Mutating a minibinder against a Streptomyces SUKH-4 immunity protein

The target was a SUKH-4 immunity protein from Streptomyces.

Target sequence: MKPLTPNEELHQESLDELRRSEAFDVLFDEQQKLWFALGEFLPLSETKAEWAELTLSPELLRCSLRFKRISGQWRLAGSPSELAGEFSLPHFYKALIGAAPRPTSDASESDRQLFSELRIIDSTPRDATGQAAFVRIQSGKDHLEIWYQDRDLYDPVTNSQACVRTCLSYCDYLDALRLTKGTFGWQLLFADVTLQDALQHRAEKLSEMIDTFPAAFPAHDYTALTERLEARL

Starting minibinder: MSEEEIRELRRRIKRLLKEELGDKYEVGVAVVKQPAESGDVSVSVEVDRPSEDEIDIVITIQTEKEQYFILVFLRRLR

All the structures and binding effects described here were computed, and none was measured.

The first design carried Q34E, and predicted binding was weaker than for the starting baseline. Gln34, on the binder's first strand, had packed against the target's Glu40 and hydrogen bonded to it. With glutamate there, the complex could not be modelled reliably. Replacing a hydrogen-bond donor with a negative charge beside another acid probably caused repulsion, and Gln34 stayed.

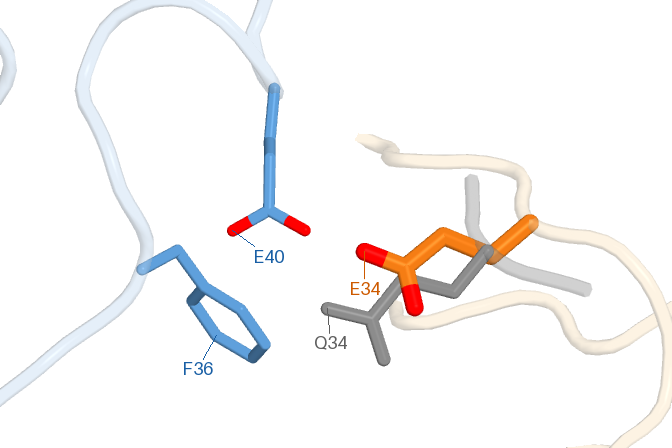
Q34E laid onto the earlier pose near Phe36 and Glu40, with the old side chain gray, the new one orange and target residues blue. Only one of the repeated predictions is pictured each time, with dashes for its possible hydrogen bonds; the description keeps to bonds found in a majority of the models.

E26D strengthened predicted binding. In a binder loop, Glu26 had rested against the target's Ala99, whereas Asp26 formed a salt bridge with the target's Lys48. The charge was the same, so the shorter side chain seems to have placed it better. This design became the baseline.

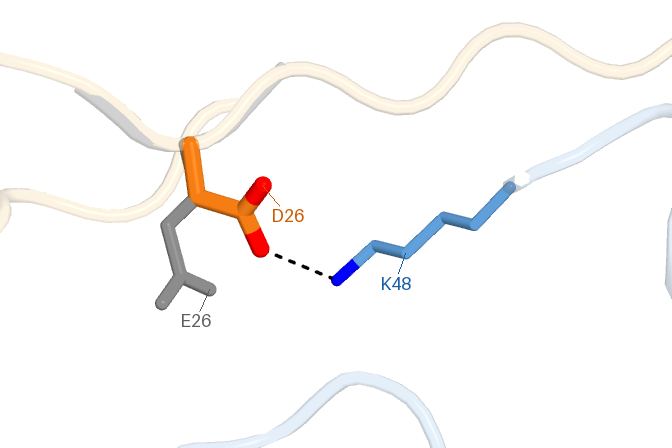
E26D beside the target's Lys48, with the old binder laid onto the new pose.

Q34N and F69L together made predicted binding much weaker, and both were dropped. Gln34 had hydrogen bonded to the target's Glu40, and Phe69, on the binder's fourth strand, had packed against the target's Phe36. The variant had no trustworthy pose. Asparagine has less reach and leucine lacks an aromatic face, but the pair could not show which mattered.

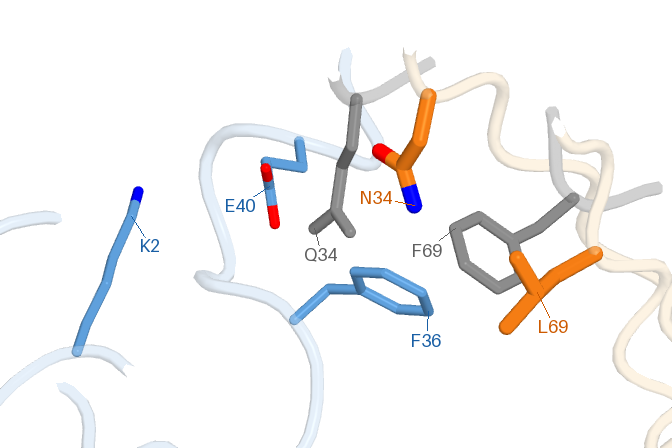
Q34N and F69L with the target's Lys2, Phe36 and Glu40.

With K18D and G28P, predicted binding was much stronger. Position 18, in the binder's helix, had no lasting target contact as either residue. Gly28, in the loop before the first strand, had only grazed the target's Thr47 and Lys48, while Pro28 packed against Lys48. The binder's Arg7 and Val31 also gained packing against the target's Leu42, and Val31 made a backbone hydrogen bond with it. Proline may have stiffened the loop and helped seat the strand, although neither mutation was tested alone. Both entered the baseline.

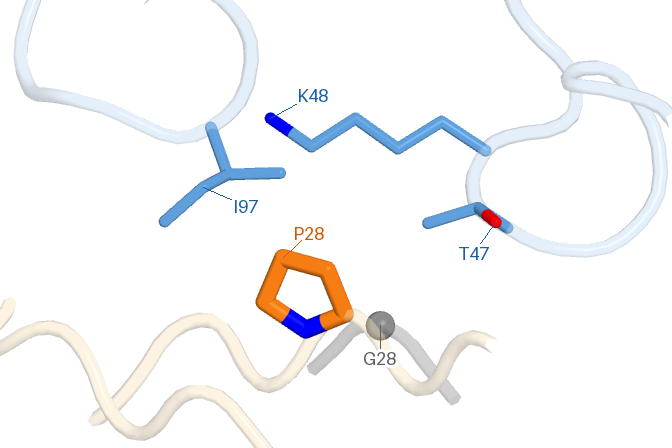
G28P with the target's Thr47, Lys48 and Ile97.

The next design combined R7L and E46D, and predicted binding was stronger. Arg7, in the helix, had packed against the target's Leu42 and formed a salt bridge with the target's Glu46. Leu7 gave up the bridge and packed against both, plausibly a better match for the nonpolar Leu42. The binder's own residue 46, on the second strand, had no stable target contact before or after. Elsewhere, the binder's Glu3 picked up Leu42, and its Arg10 packed against the target's Glu46 and hydrogen bonded to the Thr47 backbone, while its Asp48 lost a salt bridge to Lys68. The mutations were carried forward together, their separate effects unknown.

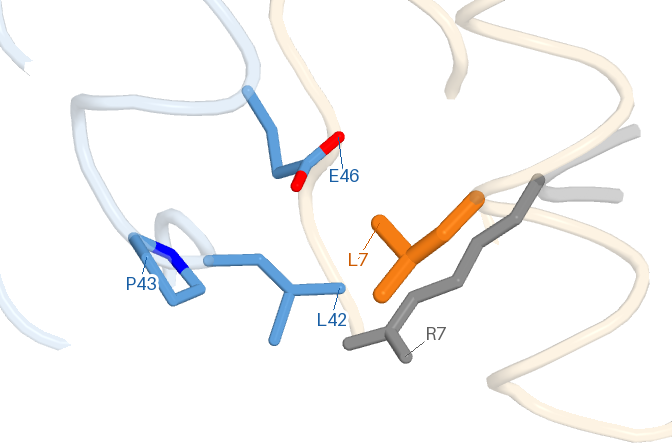
R7L with the target's Leu42, Pro43 and Glu46.

E3A weakened predicted binding and was not kept. Glu3, early in the helix, had lain against the target's Leu42, which alanine no longer reached. The backbone hydrogen bond between the binder's Val29 and the target's Thr47 also disappeared. Even a charged residue can supply useful packing through its carbon chain, and that may have been Glu3's role.

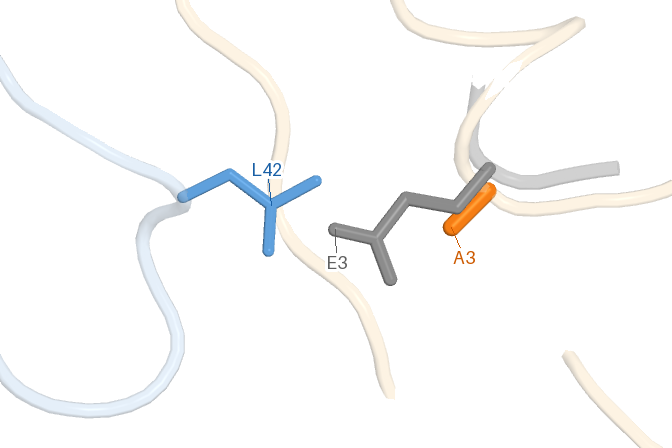
E3A beside the target's Leu42.

V32A with L71F gave much weaker predicted binding. Val32, on the first strand, had contacted the target's Phe36, Glu40 and Phe41, and alanine lost Glu40. On the fourth strand, Phe71 touched Trp35, Phe36 and Phe41, just as Leu71 had. However, the binder's Pro28 came away from Ile97, Ala30 from Phe41 and Phe73 from Trp35. Shrinking one side chain and enlarging another apparently disturbed the fit over this aromatic patch, though either could have been responsible. The baseline stood.

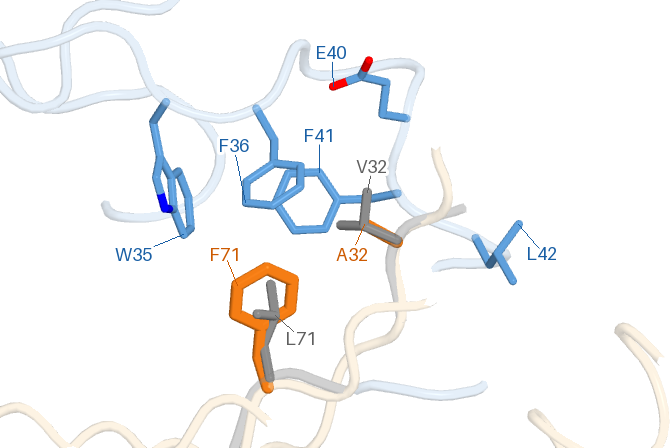
L71F and V32A with the target's Trp35, Phe36, Glu40, Phe41 and Leu42.

For G39P plus F69H, predicted binding was weaker, so neither was retained. Binder loop position 39 had no persistent contact with the target either way. His69 still packed against the target's Phe36, but the binder's Leu71 lost Trp35 and Val29 lost its backbone bond to Thr47. The more polar histidine may have been a poorer partner for Phe36, or proline may have strained the loop.

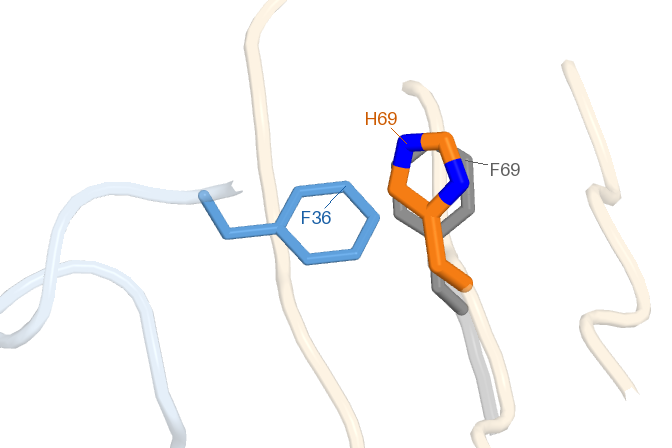
F69H against the target's Phe36.

L71Y also came out weaker in predicted binding. Leu71 had packed against the target's Trp35, Phe36 and Phe41. Tyrosine kept Trp35 and Phe36 and added a hydrogen bond to Trp35, but lost Phe41. The binder's Phe73 gained Tyr93, while Lys33 lost its backbone bond to the target's Glu40 and Gln34 stopped packing there. The bulky ring probably shifted the neighbouring strand, a cost the new hydrogen bond did not repay. Leu71 remained.

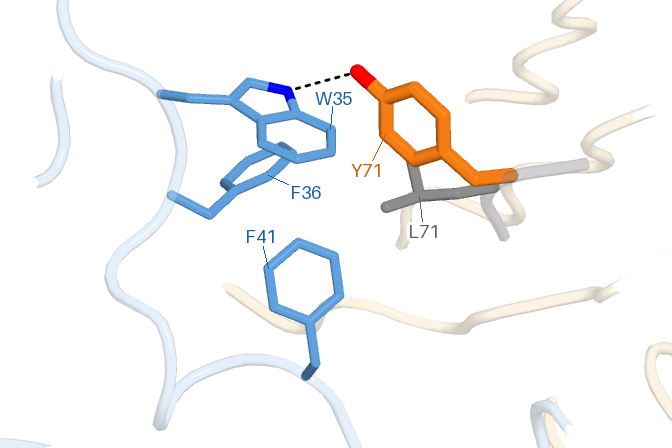
L71Y with the target's Trp35, Phe36 and Phe41.

A30I and R78Y lowered predicted binding and were set aside. Ala30, on the first strand, had sat against the target's Phe41 and Tyr93, and isoleucine reached Ile97 as well. At the binder's C terminus, residue 78 only brushed the target's Arg102 in both forms. Meanwhile, the binder's Asp26 and Pro28 both lost Lys48, and Arg10 lost its bond to the Thr47 backbone. Isoleucine may have propped the binder away from that target loop, though R78Y could have contributed.

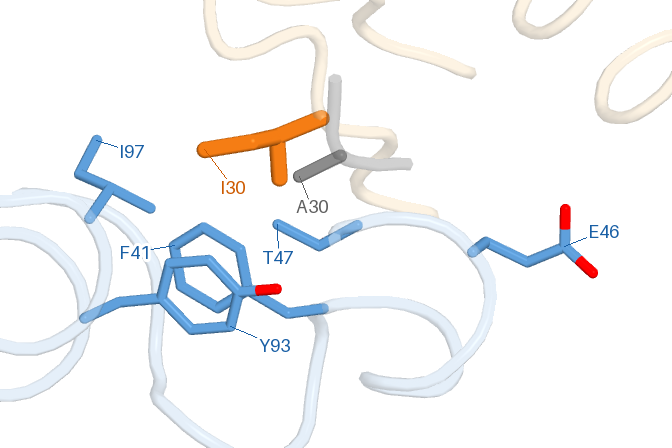
A30I with the target's Phe41, Glu46, Thr47, Tyr93 and Ile97.

After R75V, predicted binding was much weaker. Arg75, on the fourth strand, had been close to the like charge of the target's Lys94, and valine made no lasting contact. The binder's Asp56 gained a salt bridge with Lys68, while Val29 lost its backbone bond to Thr47. These changes did not readily explain so large a drop, especially as an apparent repulsion had been removed. Arg75 stayed.

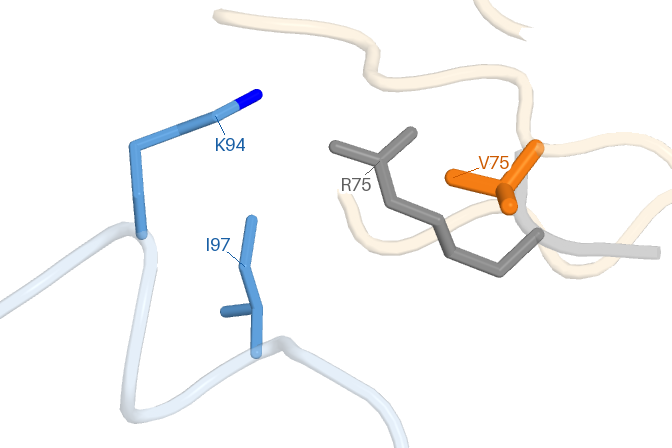
R75V near the target's Lys94 and Ile97.

F69L, now on its own, weakened predicted binding and left the baseline unchanged. Leucine still packed against the target's Phe36, but contacts shifted elsewhere. The binder's Arg10 gained Pro43, Phe73 gained Tyr93, and Arg78 approached the like-charged Arg102. In the helix, Glu3 lost Leu42, Leu7 lost the target's Glu46, and Arg10 lost its Thr47 bond. Taken with the histidine variant, this suggested that Phe36 was best met by a large, nonpolar ring.

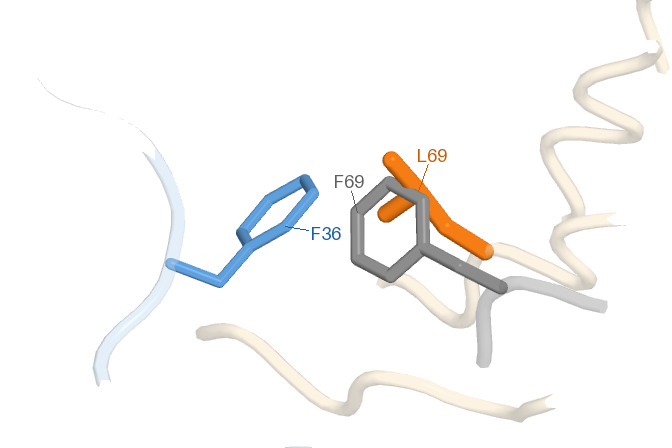
F69L against the target's Phe36.

Pairing L7M with V31A made predicted binding much weaker, and both were discarded. Met7 touched the target's Leu42 and Glu46 as leucine had, and Ala31 kept valine's packing and backbone bond with Leu42. The losses were at the target's Thr47, whose backbone no longer bonded to the binder's Arg10 or Val29. Alanine favors strands less than valine does, and methionine is more flexible than leucine, so either might have loosened this region.

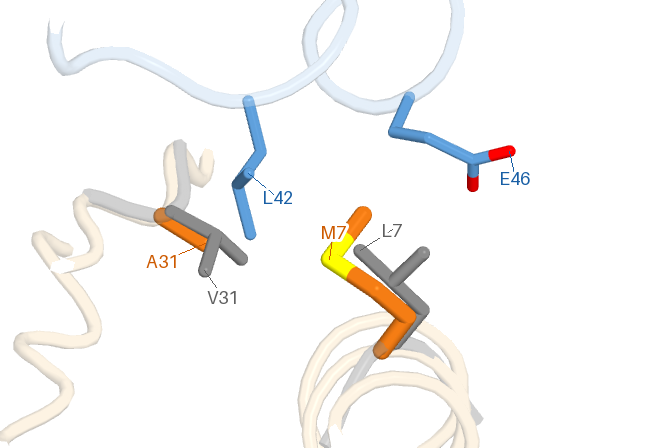
V31A and L7M with the target's Leu42 and Glu46.

The design with Q34A and F73Y had much weaker predicted binding and was not adopted. Ala34 lost the hydrogen bond and packing that glutamine had made with the target's Glu40. On the fourth strand, Phe73 had contacted Trp35 and Ile97, and tyrosine kept only Ile97. The binder's Arg75 moved from Lys94 to Ala99, and Arg78 drew near Arg102. Losing Gln34 fitted the earlier results at that position, but tyrosine's share was unknown.

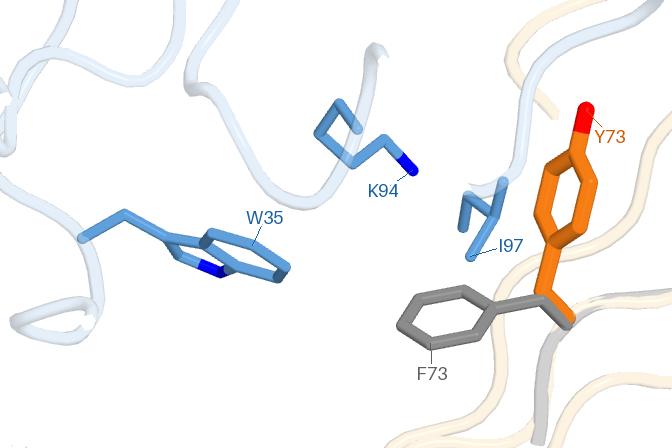
F73Y with the target's Trp35, Lys94 and Ile97.

With F73D, predicted binding was stronger. Aspartate gave up phenylalanine's contact with the target's Trp35, kept Ile97 and formed a salt bridge with Lys94. The binder's Leu71 gained Tyr93, Arg11 packed against the target's Glu46, and Val29 added a hydrogen bond to Thr47, while Leu7 lost Glu46 and Arg10 lost its Thr47 bond. Pairing with the nearby lysine seems to have been worth more than the aromatic packing, and the mutation was kept.

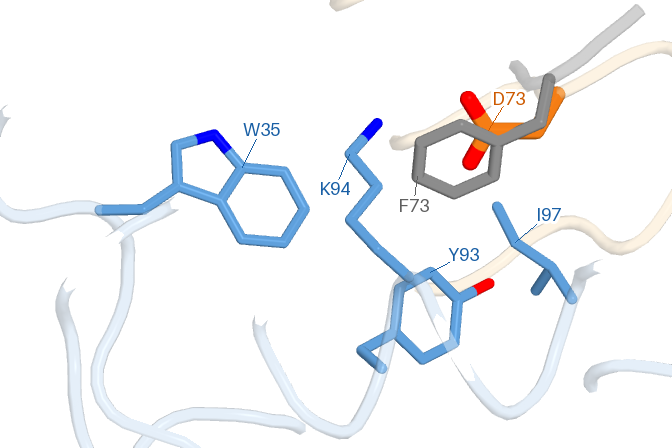
F73D with the target's Trp35, Tyr93, Lys94 and Ile97.

That design was the best overall, carrying R7L, K18D, E26D, G28P, E46D and F73D. Its interface was modelled with confidence, and its predicted binding was much stronger than at the start.

Final minibinder: MSEEEILELRRRIKRLLDEELGDKYDVPVAVVKQPAESGDVSVSVDVDRPSEDEIDIVITIQTEKEQYFILVDLRRLR

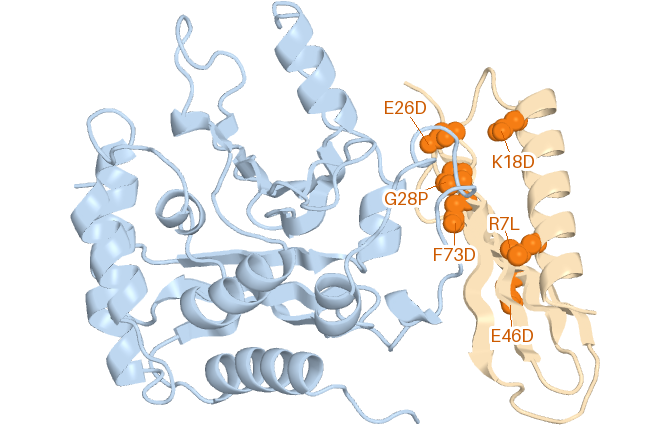
The final complex, with the target pale blue, the binder pale orange and side chains that differ from the start as orange spheres.

For this target, the predictions favored a binder strand whose backbone, at Val29, Val31 and Lys33, paired with the target's Thr47, Leu42 and Glu40. The target's aromatic patch of Trp35, Phe36, Phe41 and Tyr93 was best covered by closely fitted nonpolar side chains: small Ala30, medium Val32 and Leu71, and aromatic Phe69. The binder's Glu3, Leu7 and Val31 supplied packing around Leu42, and Pro28 lay against Lys48 and Ile97.

Around that core, the predictions favored short acids at binder positions 26 and 73 to meet Lys48 and Lys94, and glutamine at 34 to meet Glu40. In the best model, the binder's Asp56 also paired with Lys94, and Arg10 and Arg11 with the target's Glu46. The changes to avoid were an acid at 34, tyrosine at 71, leucine at 69, alanine at 3 and valine in place of Arg75. On the less certain evidence of paired mutations, the predictions also argued against enlarging Ala30 or trimming Val31 or Val32.